Side-chain replacements in an antibody Fv against bacterial acyl carrier protein

The target is a bacterial acyl carrier protein, with the sequence: MDRNDVSSTVFECLAAVLEIDASTISESQRFAEDLDADSIALVEFVFDLEEQFRKSAGDFAVNDDDLAELKTVGSVVDYVHAALSK

The starting Fv, with its heavy chain (HC) and light chain (LC) each numbered sequentially, is: VH: QVQLQQSGAELVRPGTSVKVSCKASGYKTRGWLVEWIKQRPGQGLEWIGVIARLDGDTNYNEKFRVKATLTADKSSSTAYMQLSSLTSDDSAVYFCARWQFDYWGQGTLVTVSA VL: DIVMTQAAPSVPVTPGESVSISCRSSKSPVNSYGNLLKFWFLQRPGQSPQVLIYRQSIRASGVPDRFSGSGSGTAFTLRISRVEAEDVGVYYCMQKLQSSRTFGSGTRLEIK

The two are predicted to dock like this:
């Protein structure tokens, strides 16, 4: 799955959880500071990503320790893309 | 295994407050989120709100924003819901559930009686 | 304000028949991934509710494959094939939208 496909899926999942237009999302945006995503939204977003990418990667999951370090949308795209390339 | 154990039934007077607890055990996943749901006798399910243990973030059904206050104690894995200014309309069973709704507490009956 | 409409308050059924229970939201999700924020629950008499379907169409653990979920946009449906006596209870839909959760009014399944 190339990075553009990963990015598109991440953007659409995040847009659905936040109820915003995916076209307003960019990779440089920070979840807390730029998107006003609270802890509840972030947990729901990560769960949706895990379910969505599990179909492609089988046993895909976001490690909780890694999640704490993922502050921007682009960092999540990079994380998922790297995990799917193993 | 995940269990959500709620505090026991409450019989209280109008105008007072009550605090219901929900203790999680076996719960080790990210996003320890606790959902609260009201069900009046013979009625449907009504979402009250949700609380995150990570930082105490909450989202409320606007109908309950004044009535209910959600808090959590990370050290005991316990979430709380306080209901204020009780009236007979608050008489109901109150459930807690985790955020996937795959595990529910047994319910706490609150009866508001003069 | 989001309203979840279950038009049928009750559905009588003969054991072995198939039935569908419908739910409609007053608000469309912003994209197709928003359709994945939809749930179905069963509450049997005297019990806590239990999830049957999450993410619109994924069966929860231990739920028989005779239960299936589907939908698009504002509408979603629970299908129960070969209804059994143990399926009696009240079925609730629910949608997560804008960080809130809205339950439908419930549909009671009754054996004729």
């Amino acid at each position: 799955m190339d990075r553009n496909d990963v990015s598109s899926t991440v953007f659409e999942c995040l847009a659905a959880v936040l109820e915003i237009d995916a076209s307003t999302i960019s990779e440089s945006q920070r979840f807390a500071e730029d998107l006003d995503a609270d802890s509840i939204a972030l947990v729901e977003f990560v769960f949706d990503l895990e379910e969505q990418f599990r179909k492609s990667a089988g046993d895909f999951a976001v490690n909780d320790d890694d999640l704490a370090e993922l502050k921007t949308v682009g960092s999540v795209v990079d994380y998922v893309h790297a995990a799917l390339s193993k | 295994q995940v269990q959500l154990q709620q505090s026991g039934a409450e019989l209280v007077r109008p105008g007072t407050s009550v605090k219901v607890s929900c203790k999680a055990s076996g719960y080790k996943t990210r996003g320890w989120l606790v959902e609260w749901i009201k069900q009046r006798p013979g009625q449907g399910l009504e979402w009250i709100g949700v609380i995150a243990r990570l930082d105490g973030d909450t989202n409320y059904n606007e109908k309950f924003r004044v009535k209910a206050t959600l808090t959590a104690d990370k050290s005991s894995s316990t979430a709380y819901m306080q209901l204020s200014s009780l009236t007979s309309d608050d008489s109901a069973v109150y459930f807690c559930a985790r955020w996937q709704f795959d595990y529910w507490g047994q319910g706490t009956l609150v009866t508001v009686s003069a | 304000d989001i309203v979840m409409t279950q038009a049928a308050p009750s559905v009588p059924v003969t054991p072995g028949e198939s039935v569908s229970i419908s739910c409609r939201s007053s608000k469309s999700p912003v994209n197709s991934y928003g359709n994945l924020l939809k749930f179905w629950f069963l509450q049997r008499p005297g019990q806590s509710p239990q999830v049957l379907i999450y993410r619109q169409s994924i069966r929860a653990s231990g739920v028989p494959d005779r239960f299936s979920g589907s939908g698009s946009g504002t509408a979603f449906t629970l299908r129960i094939s070969r209804v059994e006596a143990e399926d009696v209870g009240v079925y609730y839909c629910m949608q997560k939208l804008q960080s809130s959760r809205t339950f439908g009014s419930g549909t009671r399944l009754e054996i004729k």

All structures and effects are computed rather than measured, and each outcome comes from comparing predicted interfaces.

The first design makes the replacement LC Q98→R in CDR-L3, where the glutamine rests against target E19. Predicted target engagement improves over the starting Fv, and this design becomes the running best. R98 packs against target L18 and hydrogen bonds to the backbone of target D36, while its own backbone bonds to E19. A long, positive side chain probably suits this acidic loop region because it can reach a backbone oxygen while laying its stem on a leucine.

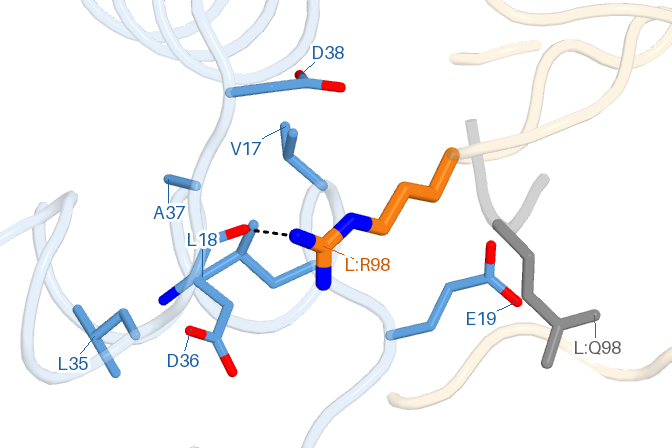
LC Q98→R near target L18, E19 and D36, with the old side chain gray, the new one orange and the target's residues blue. The close-ups each come from a single predicted structure, whose polar contacts are dashed; the discussion ignores those that don't recur across predictions.

Design 2 combines HC R30→P, HC V50→H, LC V30→I and LC R55→Y. On the target, R30 forms a salt bridge with D64, V50 touches I40, V30 touches A16 and E19, and R55 pairs with D48 while contacting E51 and Q52. Under these replacements, predicted affinity falls sharply. The model cannot place the Fv with confidence, so there are no new contacts to interpret. Removing arginines that face acids may contribute, but the cause cannot be isolated.

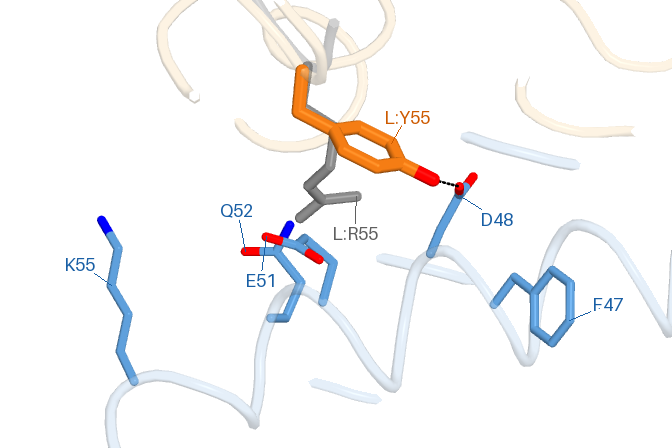
LC R55→Y with target F47, D48, E51, Q52 and K55.

Design 3 makes HC D55→G in CDR-H2, where the aspartate hydrogen bonds to target S39. Computed against the running best, the outcome is negative for binding. Glycine makes no lasting contact. It has no side chain to accept the serine's hydrogen bond and may also loosen the loop, either of which could explain the decline.

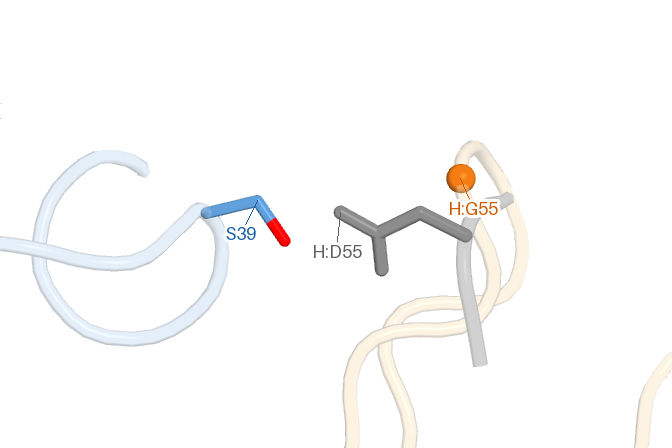
HC D55→G beside target S39.

Design 4 pairs LC G34→P with LC R98→K. G34 only grazes target A16, while R98 engages target L18, E19 and D36. Predicted engagement is reduced relative to the running best. K98 stays on E19 but loses L18 and D36, and P34 has no stable contact. Positive charge alone may not reproduce arginine's fit, although proline could equally be distorting CDR-L1.

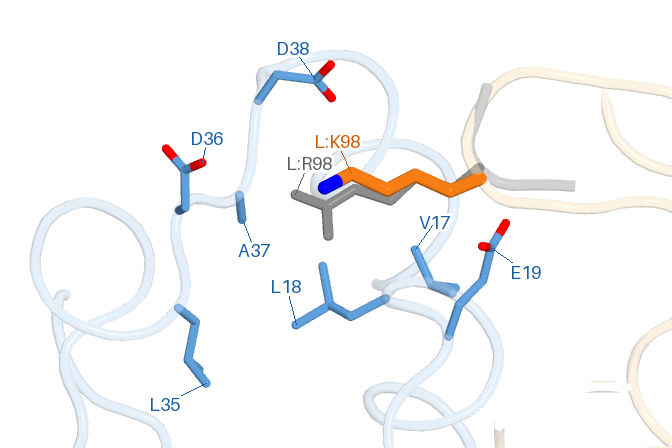
LC R98→K near target L18, E19 and D36.

Design 5 makes HC L33→S, HC T58→S, LC R55→Y and LC L97→I. L33 lies against target I40 and V43, T58 brushes I40, R55 forms its salt bridge with target D48, and L97 touches target E19. With this set, predicted affinity moves downward. S58 and I97 behave like their predecessors, but S33 gives up most of the hydrophobic contact. Y55 packs against target F47, D48 and E51, with a hydrogen bond to D48 in place of the charge pair. The changes at HC 33 and LC 55 are the likeliest costs.

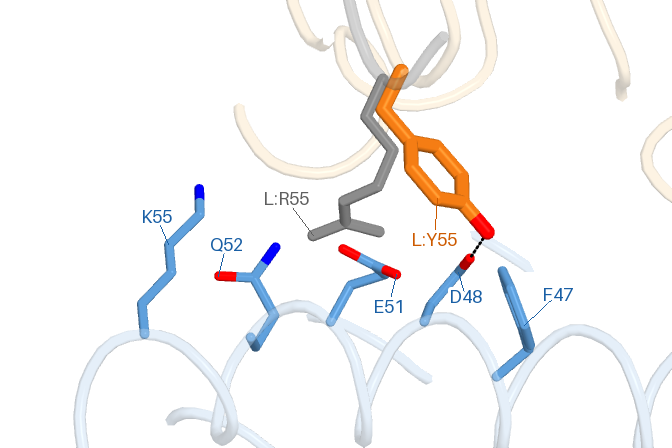
LC R55→Y among target F47, D48, E51, Q52 and K55.

Design 6 makes LC L36→N in CDR-L1, where the leucine is in marginal contact with target Q52. The computed outcome is flat for binding, and the running best is unchanged. N36 only skims target D48 and Q52, which suggests that this position is too peripheral for its polarity to matter much.

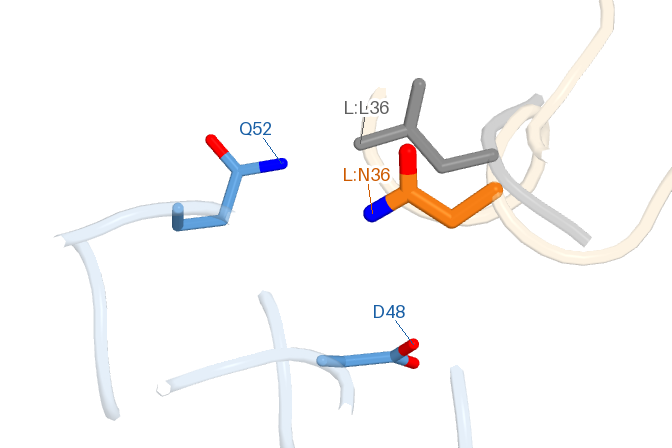
LC L36→N near target D48 and Q52.

Design 7 combines HC A52→N in CDR-H2 with LC L37→F in CDR-L1. The alanine hardly reaches target S39 and I40, and the leucine hardly reaches target A16 and D48. Predicted engagement is improved, and both replacements enter the running best. N52 hydrogen bonds to S39, and F37 packs against target A16, V17 and D48. Each larger side chain appears to close a gap with matching chemistry, an amide for a hydroxyl and a ring for a largely nonpolar patch, though their shares of the gain are unknown.

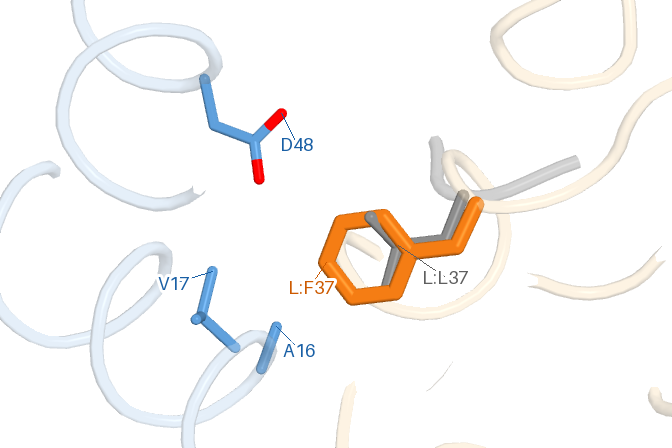
LC L37→F with target A16, V17 and D48.

Design 8 makes HC T58→I, LC K27→D, LC V30→K and LC N31→V. T58 brushes target I40, K27 forms a salt bridge with target E19, V30 rests on E19, and N31 hydrogen bonds to the side chain and backbone of target E12. Under these replacements, modelled affinity drops. I58 remains marginal, none of the new LC residues holds a contact, and nearby LC Y33 loses target C13 and Q52. CDR-L1 probably suffers because aspartate reverses a useful charge and valine's side chain cannot hydrogen bond.

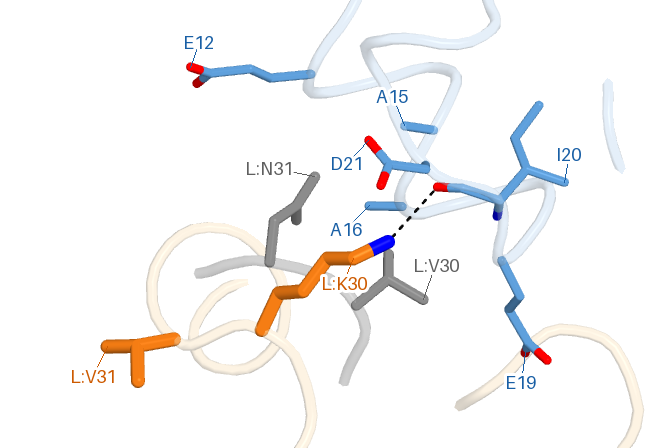
LC V30→K and LC N31→V near target E12, A16 and E19.

Design 9 pairs LC G34→H with LC L97→R, at positions that graze target A16 and touch target E19, respectively. Computed against the running best, binding is level, and neither replacement is kept. H34 packs on A16 and hydrogen bonds to E19, and R97 forms a salt bridge with E19. These contacts do not explain the flat result, though a glutamate already paired with LC K27 may gain little from further partners.

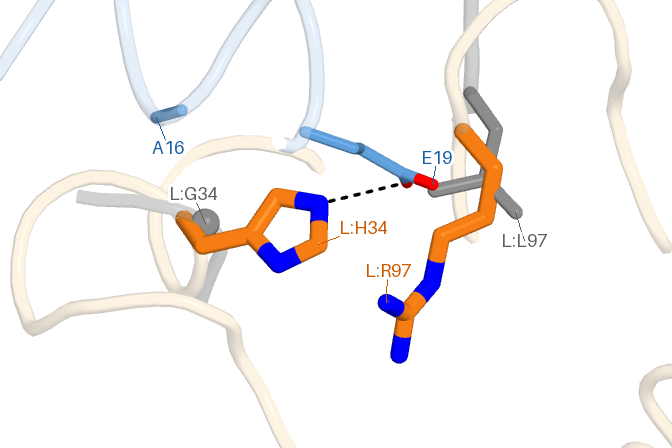
LC G34→H and LC L97→R with target A16 and E19.

Design 10 makes HC T58→K, LC Y54→R, LC L97→K and LC R98→M. T58 and the framework residue Y54 lightly touch target I40 and E51, respectively, L97 rests on target E19, and R98 engages target L18, E19 and D36. Predicted engagement is comparable to the running best, which stands. K58 stays marginal, while R54 and K97 form salt bridges with E51 and E19, and LC K27 loses its own to E19. M98 gives up D36 but keeps L18 and reaches target A41. Gains and losses may cancel, and packing on L18 may be part of what position 98 contributes.

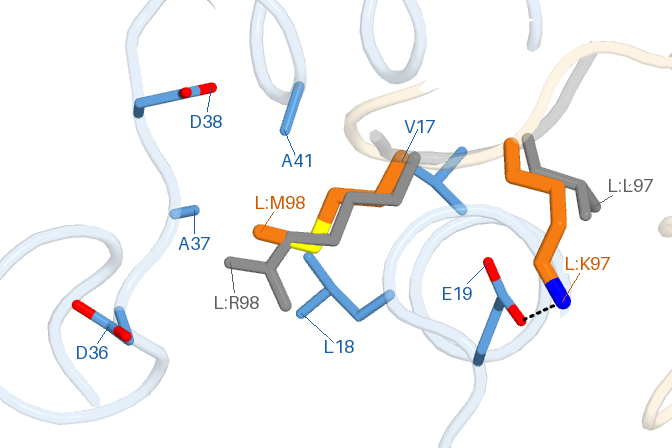
LC R98→M and LC L97→K near target L18, E19, D36 and A41.

Design 11 combines HC D55→N with LC F37→V. D55 bonds to target S39, and F37 covers target A16, V17 and D48. With this pair, predicted affinity decreases. N55 preserves the hydrogen bond, whereas V37 no longer holds any contact. The lost ring is the likelier cause, although removing the HC charge is not tested separately.

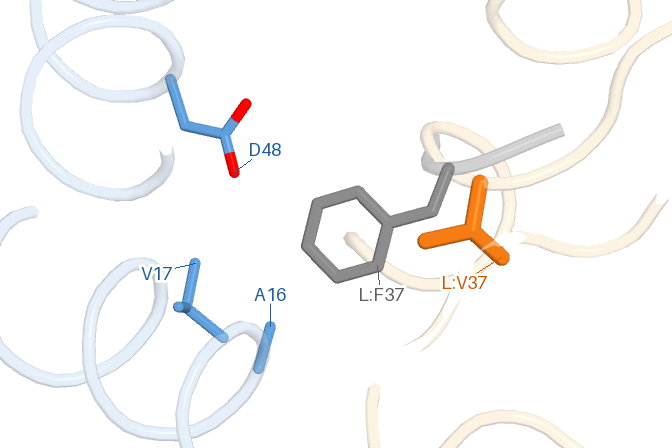
LC F37→V with target A16, V17 and D48.

Design 12 makes HC T29→S, HC R53→L, HC W99→Y and LC L97→S. T29 grazes target D64, R53 has no regular partner, W99 in CDR-H3 lies on target V43 and F47, and L97 touches target E19. The computed outcome is positive for binding, and all these replacements join the running best. Y99 packs against target E44 and F47, while S29, L53 and S97 make little or no contact. HC R30 gains packing on target V46 and D64 and a backbone hydrogen bond to D64. The smaller ring may let the heavy chain settle closer, but no single replacement can be credited.

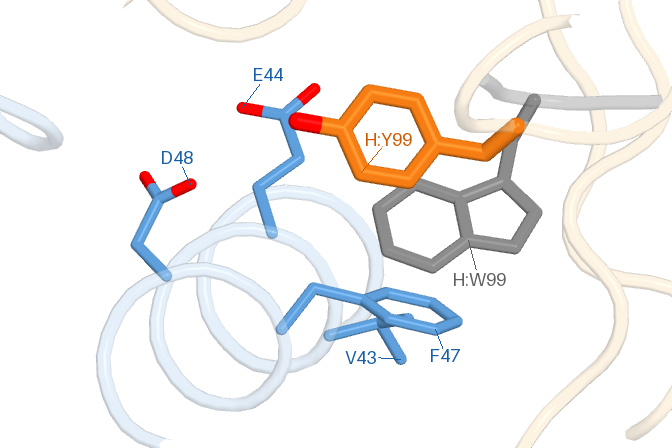
HC W99→Y among target V43, E44, F47 and D48.

Design 13 makes HC G31→L in CDR-H1, where the glycine just reaches target V43. Predicted engagement matches the running best, and the replacement is not kept. L31 finds no consistent partner, so the added bulk apparently goes unused. HC R30 loses its packing on target V46 and L67 without evident cost.

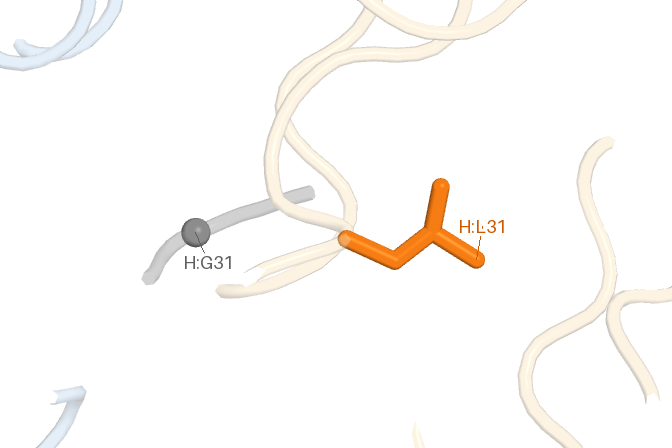
HC G31→L, with the old binder laid onto the new pose and no target residue close enough to draw.

Design 14 pairs LC F37→E with LC I58→L. F37 sits on target A16 and V17, and I58 in CDR-L2 skims target E51. Under this pair, predicted affinity moves downward. Neither new residue maintains a contact. Glutamate is a poor match for a nonpolar patch beside target D48, and together with the valine result this suggests that the ring matters, though neither design changes it alone.

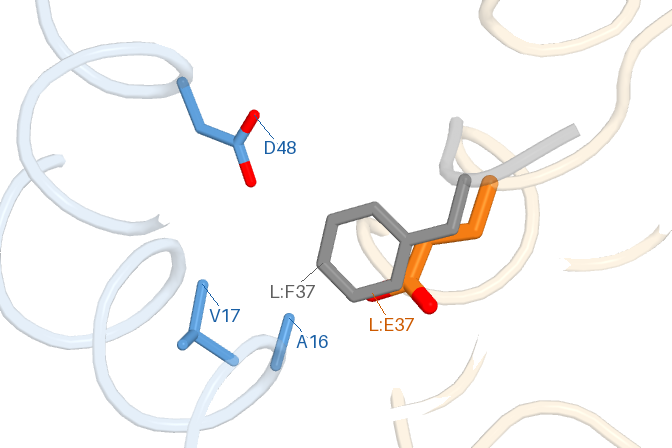
LC F37→E with target A16, V17 and D48.

Design 15 makes HC R30→V, G31→D, D57→N and Y99→F. R30 forms salt bridges with target E50 and D64, bonds to the V62 backbone and packs on nearby hydrophobic residues. G31 grazes target V43, D57 engages target S39 and I40, and Y99 rests on target E44 and F47. Computed against the running best, the outcome is flat for binding, and nothing is carried forward. V30 retains only packing on D64, D31 has no stable contact, N57 still bonds to S39, and F99 adds V43. The contacts do not explain why losing so much at position 30 is tolerated.

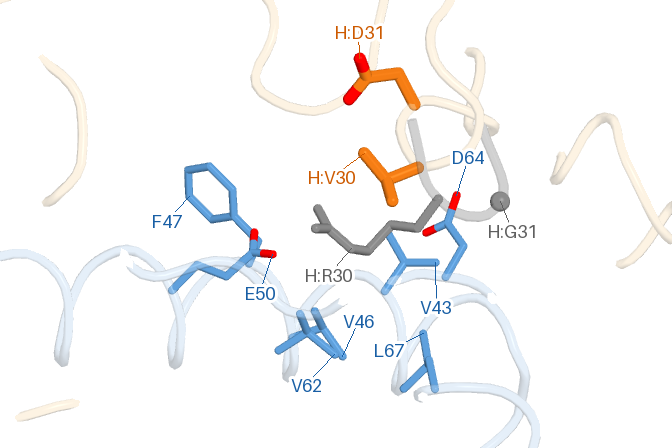
HC R30→V and HC G31→D near target V46, E50, V62 and D64.

Design 16 makes HC Q100→P in CDR-H3, where the glutamine lightly touches target F47. Predicted engagement is about equal to the running best, so glutamine stays. P100 makes no lasting contact, and there was probably little to lose.

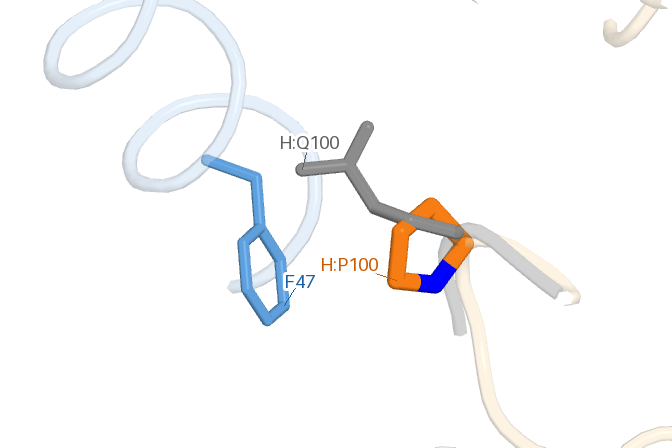
HC Q100→P near target F47.

The overall best is design 12, which has a confidently modelled interface and is predicted to bind far better than the starting Fv. It carries HC T29→S, A52→N, R53→L and W99→Y, and LC L37→F, L97→S and Q98→R.

Its sequence is: VH: QVQLQQSGAELVRPGTSVKVSCKASGYKSRGWLVEWIKQRPGQGLEWIGVINLLDGDTNYNEKFRVKATLTADKSSSTAYMQLSSLTSDDSAVYFCARYQFDYWGQGTLVTVSA VL: DIVMTQAAPSVPVTPGESVSISCRSSKSPVNSYGNLFKFWFLQRPGQSPQVLIYRQSIRASGVPDRFSGSGSGTAFTLRISRVEAEDVGVYYCMQKSRSSRTFGSGTRLEIK

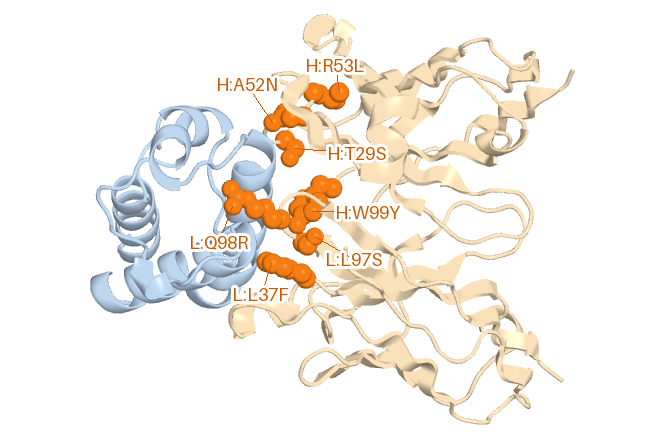
The final complex, with the target pale blue, the binder pale orange and the side chains that differ from the start as orange spheres.

The predictions favor a binder that covers the nonpolar patches of this acidic target and places polar groups precisely around them. They favor an aromatic ring at LC 37 for target A16 and V17, another at HC 99 for target F47, and aliphatic side chains at HC 33 and 50 for target I40. Target S39 is best met by hydrogen-bonding residues at HC 52, 55 and 57, and target E12 by asparagine at LC 31. At LC 98 they favor a long side chain that reaches target L18, with arginine the best supported. LC K27, R55, K96 and R101 pair with target E19, D48 and E44, although K96 and R101 are untested. HC R30 makes extensive contacts but appears replaceable, at least alongside other changes.

The predictions disfavor glycine at HC 55 and, from combined replacements, small or acidic residues at LC 37, serine at HC 33, tyrosine at LC 55 and stripping CDR-L1 of its partners for target E12 and E19. Further positive charge around target E19 or E51 brings no net predicted gain, and neither do the replacements tried at the peripheral positions HC 31, HC 100 and LC 36.